# Designing a minibinder for DNA polymerase III subunit epsilon

The target is the epsilon subunit of DNA polymerase III from Clostridiaceae, or possibly one domain of it.

Target sequence: MYDMNEEYIVVDIETTGLSYKNGAEIIEVGAVKIVDGKILERRGSLIRFHGEMDPFAFKAHGITREMTKDQPNLEEVLPRIRKYIGDNIVVCHNAKFDVPFMNHYFKKLDLPLIDRSICTLKALTKLKKEGLYKGINNKLDAACAYYGIELKNYHRASWDAKATAELFLKIAAIIDRV

The binding site spans several loops and helices and part of a strand, mixing hydrophobic side chains with polar and charged ones. The binder is a helical protein of 76 residues.

Starting binder sequence: MSKERKKLEKLYKEELKKLAKENGVEISEEELKKLYKLLAKYNIKKMKELGEDPSNIDKEVVKQIGDSFFYFMFLK

The two are predicted to dock like this:
């Protein structure tokens, strides 16, 4: 799983809703870099949004319009994140959610799409089937509790990205040993 | 609308049951009913906000909403 010749960018996003096809916006992005098996740099930004906030999304992250009203626009933040990602492999806890969501807006901004990703949720499902993961469920907080990873400021994108990076390294160590 | 809502309820019920099984999450029949009715109402509300015809249900949008909702509620 872990290739020592690769660098990884762990990314997490928070959104206003469930579907970018219905106009949901990205309102927070967090990123952490992994080099030589070490977690480096923790970056993040809130993003100003224009549409409505879905109750489901708000319940998950608690981010308000007041918190975001003076933050940079999507058009300012996403090019910076896209450059930070570079050609590195993107890691997300649920890449099925985050990657298409980001790529939707990368495409609208005429930026290169993410084409290489790793999903820690999917990896946990595989370990569970093999009897190697026995956490209560595959939620980030449950996985962190199982592996003894501190989850600071849960549901804030840069802190969730850091926890996901630690989880990725734990999972990779297990998979690469067997 | 009533026909479209019932169709959406059926689609979300099926999607939520599938996701629950795939992820080892237990959802009671009572809670499942609350959730798929909520998602059907949500879908119709979003279609109205976009000016879309309620009879033109996009199954890819249903899957994305269902997947994202399940993630937010049970896996995020």
């Amino acid at each position: 799983m872990y290739d020592m010749n690769e660098e990884y960018i762990v990314v997490d996003i928070e959104t206003t809703g469930l579907s970018y096809k219905n106009g949901a916006e990205i309102i927070e992005v967090g990123a952490v870099k992994i080099v030589d098996g070490k977690i480096l740099e923790r970056r993040g930004s809130l993003i100003r949004f224009h549409g409505e906030m879905d109750p489901f999304a708000f319940k998950a992250h608690g981010i308000t319009r007041e918190m975001t009203k003076d933050q940079p626009n999507l058009e300012e933040v996403l090019p910076r994140i896209r450059k930070y990602i570079g050609d590195n492999i993107v890691v997300c806890h649920n890449a099925k959610f985050d990657v298409p969501f980001m790529n939707h807006y990368f495409k609208k901004l005429d930026l290169p799409l993410i084409d290489r990703s790793i999903c820690t949720l999917k990896a946990l499902t595989k370990l569970k089937k093999e009897g190697l993961y026995k956490g209560i469920n595959n939620k980030l907080d449950a996985a962190c509790a199982y592996y003894g990873i501190e989850l600071k400021n849960y549901h804030r994108a840069s802190w969730d990205a850091k926890a996901t990076a630690e989880l990725f390294l734990k999972i990779a160590a297990i998979i690469d040993r067997v | 609308m009533s026909k479209e809502r019932k169709k959406l309820e059926k689609l979300y019920k099926e999607e939520l049951k599938k996701l629950a099984k795939e992820n080892g999450v237990e959802i009671s029949e009572e809670e499942l009913k609350k959730l798929y009715k909520l998602l059907a109402k949500y879908n119709i509300k979003k279609m109205k906000e976009l000016g879309e015809d309620p009879s033109n249900i996009d199954k890819e949008v249903v899957k994305q909403i269902g997947d994202s909702f399940f993630y937010f509620m049970f896996l995020k």

All structures here are predicted, and every effect on binding is a computed judgment of the modelled interface, not a measurement. Each round applies one or more mutations to the incumbent, the best design so far.

## Round 1

Binder tyrosine 42 goes to leucine, glutamate 60 to isoleucine, phenylalanine 72 to proline and leucine 75 to glutamate. Tyr42, in helix 2, lies against target Leu18 and Phe56 and hydrogen-bonds to Asp54. In helix 3, Glu60 grazes target Lys21, Phe72 sits among target Leu18, Ala57 and Phe97, and Leu75 meets target Leu121. What happens to binding?

Predicted affinity falls steeply, and the starting design stays. The variant cannot be placed reliably on the target. Proline may disrupt helix 3, and glutamate is a poor partner for leucine, but no mutation can be blamed individually.

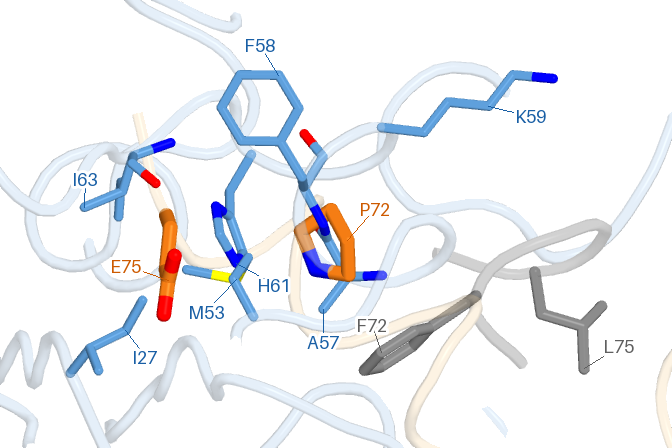
Phenylalanine 72 to proline and leucine 75 to glutamate, overlaid on the earlier pose, with old side chains gray, new ones orange and target residues, including Met53, Ala57 and Phe58, blue. Here and below, any dashes link polar atoms that lie close in one sampled model; some don't hold up in repeat predictions, and the text doesn't count them.

## Round 2

Binder Asn23, in helix 1, only just reaches target Leu121. What comes of mutating asparagine 23 to tyrosine?

Predicted affinity rises, and this variant becomes the incumbent. Tyr23 rests against Leu121, probably because its large ring can cover hydrophobic surface that a short amide cannot. Elsewhere, binder Lys76 gains contact with target Ala60 and loses its salt bridge to target Asp12.

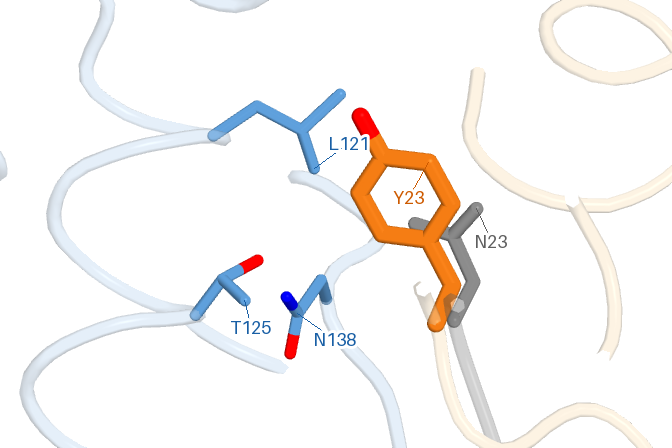
Asparagine 23 to tyrosine, with target Leu121, Thr125 and Asn138.

## Round 3

The binder mutations are glutamate 22 to alanine, isoleucine 65 to leucine, tyrosine 71 to glutamine and lysine 76 to glutamate. Glu22, in helix 1, brushes target Thr125. In helix 3, Ile65 skims target Leu18, Ser19 and Asn22, while Tyr71 leans on target Asn94 and Phe97. The terminal Lys76 forms a salt bridge with target Glu14, touches Ala60 and makes a backbone hydrogen bond to Tyr154. How does the combination fare?

It is expected to be a much weaker binder and is dropped. No dependable binding arrangement emerges. Repulsion between binder Glu76 and target Glu14 is one plausible cause, and losing the ring of Tyr71 is another.

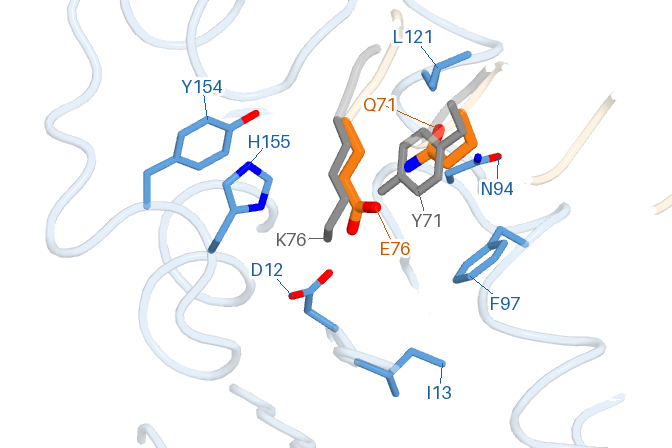
Lysine 76 to glutamate and tyrosine 71 to glutamine, with target Asp12, Asn94, Phe97 and Tyr154.

## Round 4

Binder Ile65 makes only glancing contact with the target loop carrying Leu18, Ser19 and Asn22. What does mutating isoleucine 65 to phenylalanine do?

Predicted affinity falls, so the incumbent stands. The ring settles against target Ser19 and Asn22, and binder Tyr23 picks up target Asn138. However, binder Val61 loses target Lys21, and binder Gln64 no longer sits snugly against target Ser19 and Tyr20. The added bulk seems to win its own contacts at its neighbours' expense.

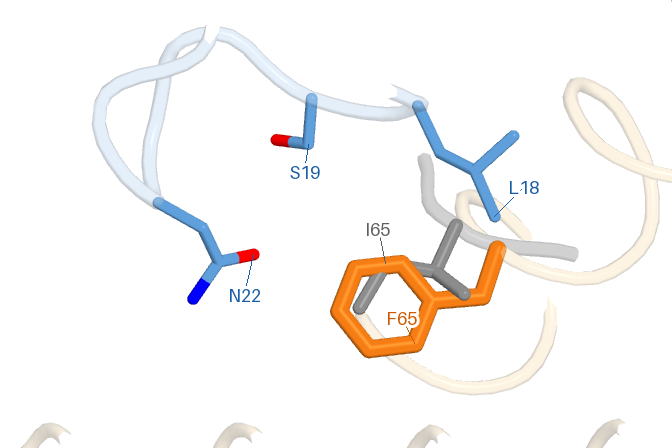
Isoleucine 65 to phenylalanine, with target Leu18, Ser19 and Asn22.

## Round 5

Binder glutamine 64 goes to asparagine, isoleucine 65 to arginine, aspartate 67 to valine and lysine 76 to histidine. In helix 3, Gln64 hydrogen-bonds to target Ser19 and touches Tyr20, Ile65 grazes the same loop, and Asp67 forms a salt bridge with target Lys96. Lys76 pairs with target Glu14. What is the net effect?

Predicted affinity falls sharply, and none of the mutations is kept. The binder shifts on the target: Asn64 has no stable partner, Arg65 meets target Phe56, Val67 meets target Leu18, and His76 hydrogen-bonds to target Glu14 and His155. Binder Tyr42 also loses its hydrogen bond to target Asp54. The original polar pairs may have helped hold the binder in register.

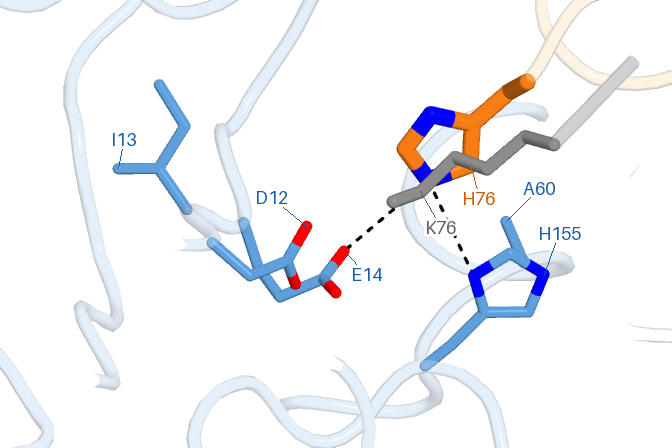
Lysine 76 to histidine, with target Asp12, Glu14, Ala60 and His155.

## Round 6

Binder Leu50, in helix 2, lies against target Asn22. How does mutating leucine 50 to asparagine affect binding?

Predicted affinity is about the same, and Leu50 stays. Asn50 hydrogen-bonds to target Asn22, apparently an even trade for the packing it replaces.

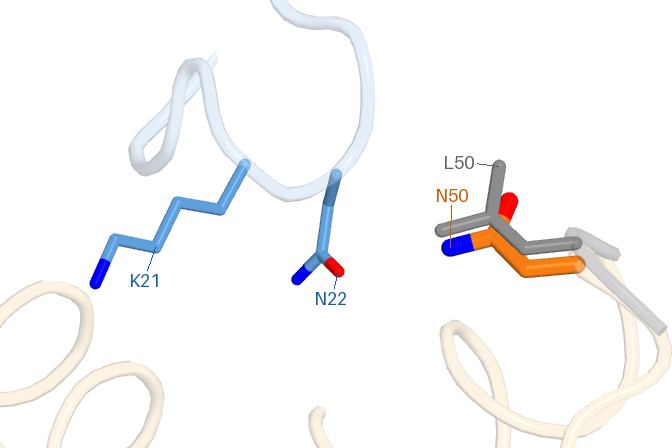
Leucine 50 to asparagine, with target Lys21 and Asn22.

## Round 7

Binder Phe74, in helix 3, has slight contact with target Lys139. What follows from mutating phenylalanine 74 to histidine?

The variant is expected to bind about as well as the incumbent, which is retained. His74 is just as loosely associated with Lys139, suggesting that neither ring contributes much.

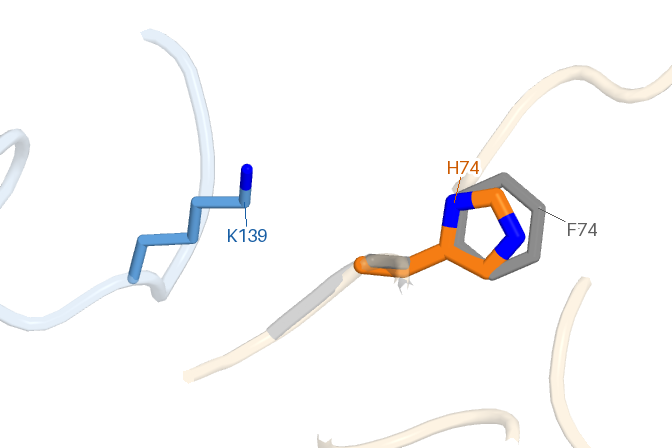
Phenylalanine 74 to histidine, with target Lys139.

## Round 8

Binder glutamate 22 goes to aspartate, leucine 38 to asparagine, isoleucine 65 to valine and serine 68 to tyrosine. Glu22 brushes target Thr125, Leu38 in helix 2 contacts target Phe56, and Ile65 skims the target's Leu18 loop. Ser68, in helix 3, sits against target Leu18 and Phe97 and hydrogen-bonds to the Leu18 backbone. How does this set compare?

It is predicted to be a far weaker binder and is discarded. Asp22 remains peripheral, Asn38 loses Phe56, and Val65 rests against Leu18. Tyr68 still touches Leu18 and Phe97 but lacks the hydrogen bond, while binder Phe69, Tyr71 and Phe72 lose some packing. Crowding at position 68 and lost hydrophobic contact at 38 are both plausible causes.

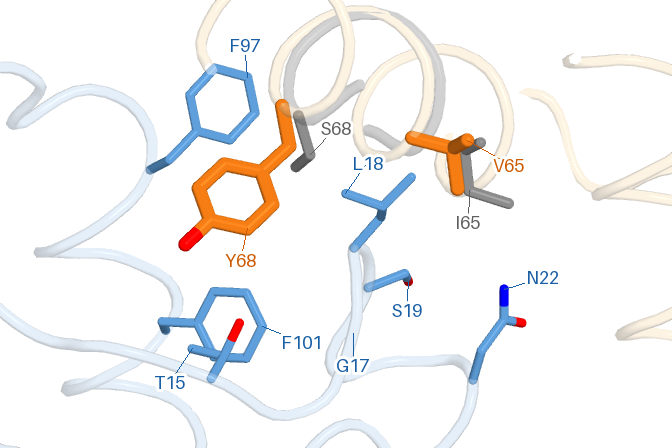
Serine 68 to tyrosine and isoleucine 65 to valine, with target Leu18, Ser19, Phe97 and Phe101.

## Round 9

In the incumbent, binder Phe72 nestles among target Leu18, Phe56, Ala57 and Phe97. What results from mutating phenylalanine 72 to arginine?

Predicted affinity falls a long way, so Phe72 remains. Arg72 hydrogen-bonds to target Thr15 but reproduces none of the ring's packing, and binder Lys76 trades target Ala60 for His155. A polar contact probably cannot repay the cost of putting a charge in this hydrophobic pocket.

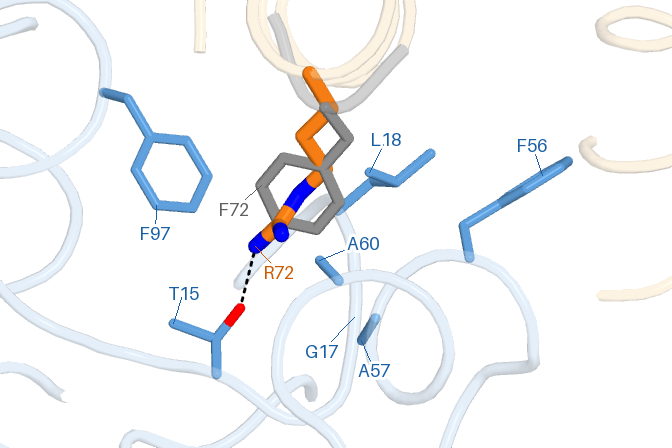
Phenylalanine 72 to arginine, with target Thr15, Leu18, Phe56, Ala57 and Phe97.

## Round 10

Binder glutamate 26 goes to lysine, isoleucine 65 to valine, serine 68 to threonine and phenylalanine 74 to histidine. Glu26, in a loop, has no lasting target contact. Ile65 skims the target's Leu18 loop, Ser68 bonds to the Leu18 backbone and touches target Phe97, and Phe74 grazes target Lys139. How does binding respond?

The variant is expected to be a stronger binder and becomes the incumbent, carrying all four mutations forward. Val65 rests against Leu18, and Thr68 keeps serine's hydrogen bond and packing while adding a methyl group. Lys26 finds no stable partner, and His74 remains marginal. Binder Glu60 gains a salt bridge to target Lys21, while binder Phe72 loses target Phe56.

A closer fit around Leu18 is a reasonable explanation, but the credit cannot be assigned. His74 alone is neutral in round 7, and the other mutations are not isolated.

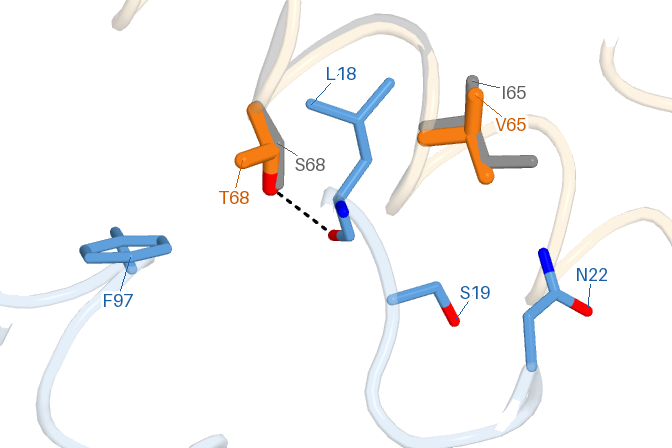
Serine 68 to threonine and isoleucine 65 to valine, with target Leu18, Ser19, Asn22 and Phe97.

## Round 11

Binder Gln64 lies along target Ser19 and Tyr20, hydrogen-bonding to the serine. What does mutating glutamine 64 to arginine bring?

Predicted affinity falls heavily, and Gln64 is kept. Arg64 hydrogen-bonds to Tyr20 instead and brings its positive charge near target Lys21. That lysine loses its salt bridge with binder Glu60 and its contact with binder Val61, so repulsion probably unsettles this edge of the interface.

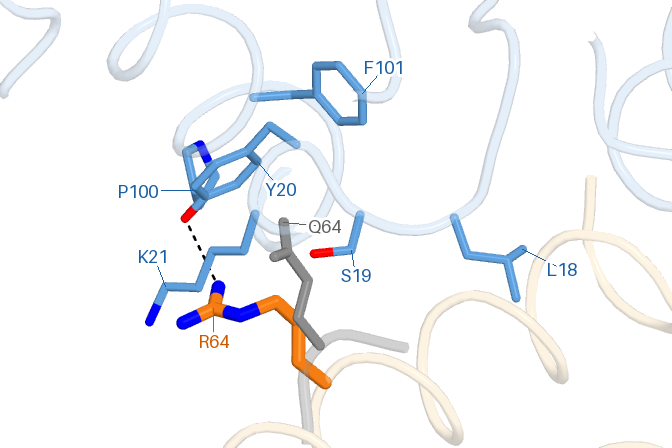
Glutamine 64 to arginine, with target Ser19, Tyr20 and Lys21.

## Round 12

Binder valine 61 goes to phenylalanine, glutamine 64 to lysine, leucine 75 to glutamate and lysine 76 to tryptophan. Along helix 3, Val61 touches target Lys21, Gln64 engages target Ser19 and Tyr20, and Leu75 meets target Leu121. Just beyond, Lys76 pairs with target Glu14. Where does this leave binding?

A much weaker binder is predicted, and the incumbent holds. The variant's placement is too uncertain to read contacts from. Lys64 may repel target Lys21, as arginine seems to, while Glu75 gives up a hydrophobic side chain and Trp76 cannot form a salt bridge. Their separate costs are unknown.

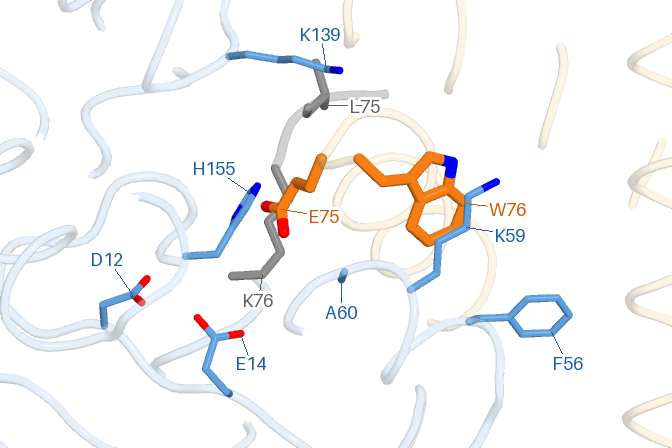
Lysine 76 to tryptophan and leucine 75 to glutamate, overlaid on the earlier pose, with target Asp12, Glu14, Lys139 and His155.

## Round 13

Besides its salt bridge to target Glu14, binder Lys76 touches target Ala60 and makes a backbone hydrogen bond to target Tyr154. What is the effect of mutating lysine 76 to arginine?

Predicted affinity barely moves, and lysine stays. Arg76 keeps the salt bridge without the other contacts, which suggests that positive charge is the main contribution here.

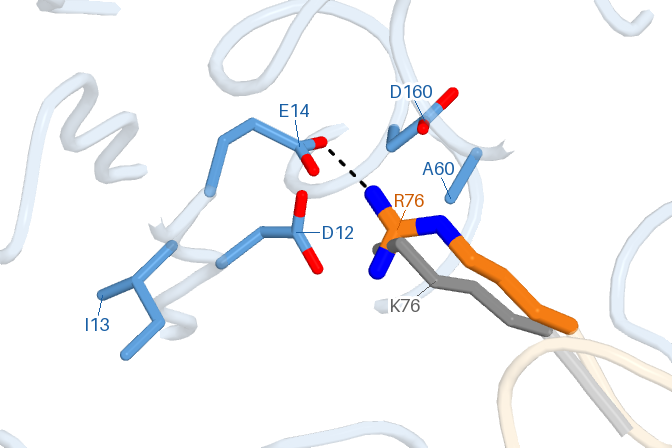
Lysine 76 to arginine, with target Asp12, Glu14, Ala60 and Asp160.

## Round 14

Binder Thr68 fits against target Leu18 and Phe97 and hydrogen-bonds to the Leu18 backbone. How does mutating threonine 68 to leucine turn out?

Predicted affinity falls steeply, so threonine is retained. Leu68 touches the same residues but has no hydroxyl for the hydrogen bond. Binder Lys46, Glu60 and Phe69 lose contacts with target Asn22, Lys21 and Leu18, respectively. New links from binder Asp58 to target Lys21 and binder Gln64 to target Tyr20 evidently do not compensate. Together with Tyr68 in round 8, this suggests that the position needs a small side chain bearing a hydroxyl.

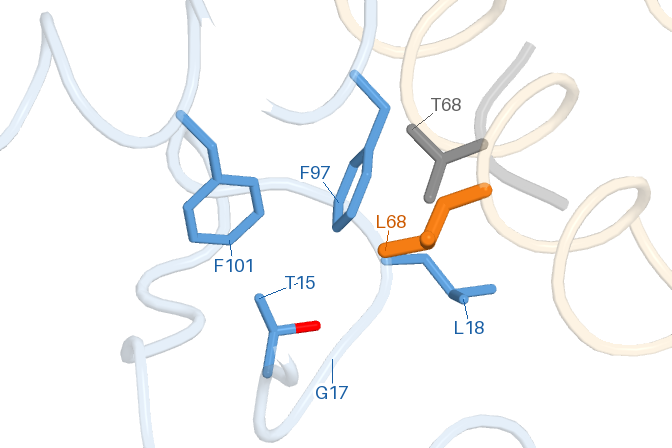
Threonine 68 to leucine, with target Gly17, Leu18, Phe97 and Phe101.

## Round 15

Binder Glu49, in helix 2, has no consistent partner on the target. What comes of mutating glutamate 49 to glutamine?

Expected binding strength is essentially unchanged, and the incumbent stays. Gln49 hydrogen-bonds to target Glu52, but this may do little more than replace bonds to water.

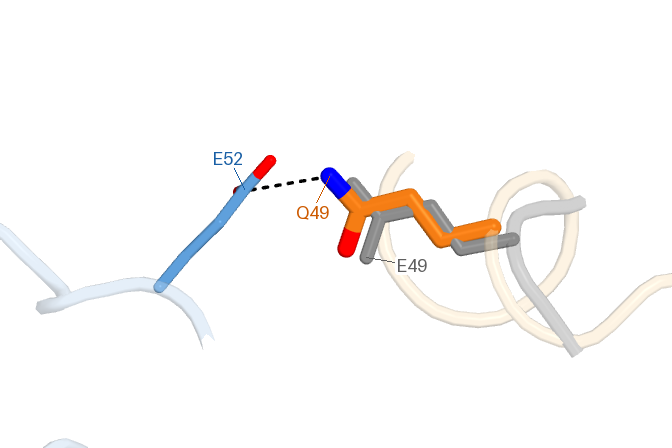
Glutamate 49 to glutamine, with target Glu52.

## The resulting design

The best design is the one from round 10, which is expected to bind more strongly than the start and has a confidently predicted interface. It carries asparagine 23 to tyrosine, glutamate 26 to lysine, isoleucine 65 to valine, serine 68 to threonine and phenylalanine 74 to histidine.

Final binder sequence: MSKERKKLEKLYKEELKKLAKEYGVKISEEELKKLYKLLAKYNIKKMKELGEDPSNIDKEVVKQVGDTFFYFMHLK

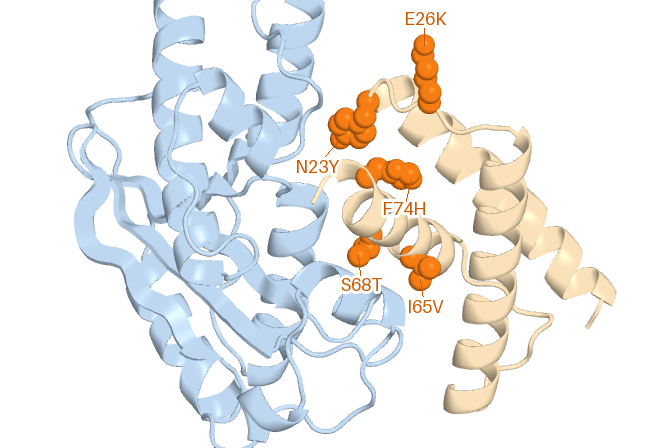
The final complex, with the target pale blue, the binder pale orange and the side chains that differ from the start as orange spheres.

## What this target wants from a binder

The predictions favor hydrophobic cover over target Leu18, Phe56, Ala57 and Phe97. Binder Phe72 has the clearest support, with Leu38, Tyr42, Val65, Phe69 and Tyr71 completing the modelled patch. Within it, position 68 suits serine or threonine, which can bond to the target's Leu18 backbone. Tyrosine at binder position 23 is favored too, joining Leu75 against target Leu121.

Around this core, the favored design keeps neutral Gln64 beside target Ser19 and a positive residue at 76 facing target Glu14. Binder Lys46, Glu60 and Asp67 pair with target Asp54, Lys21 and Lys96, though none is mutated alone. Binder positions 49, 50 and 74 tolerate the substitutions tried.

The predictions disfavor a bulky ring at binder position 65, a large side chain at 68, arginine in the pocket that holds Phe72, and positive charge at 64 next to target Lys21.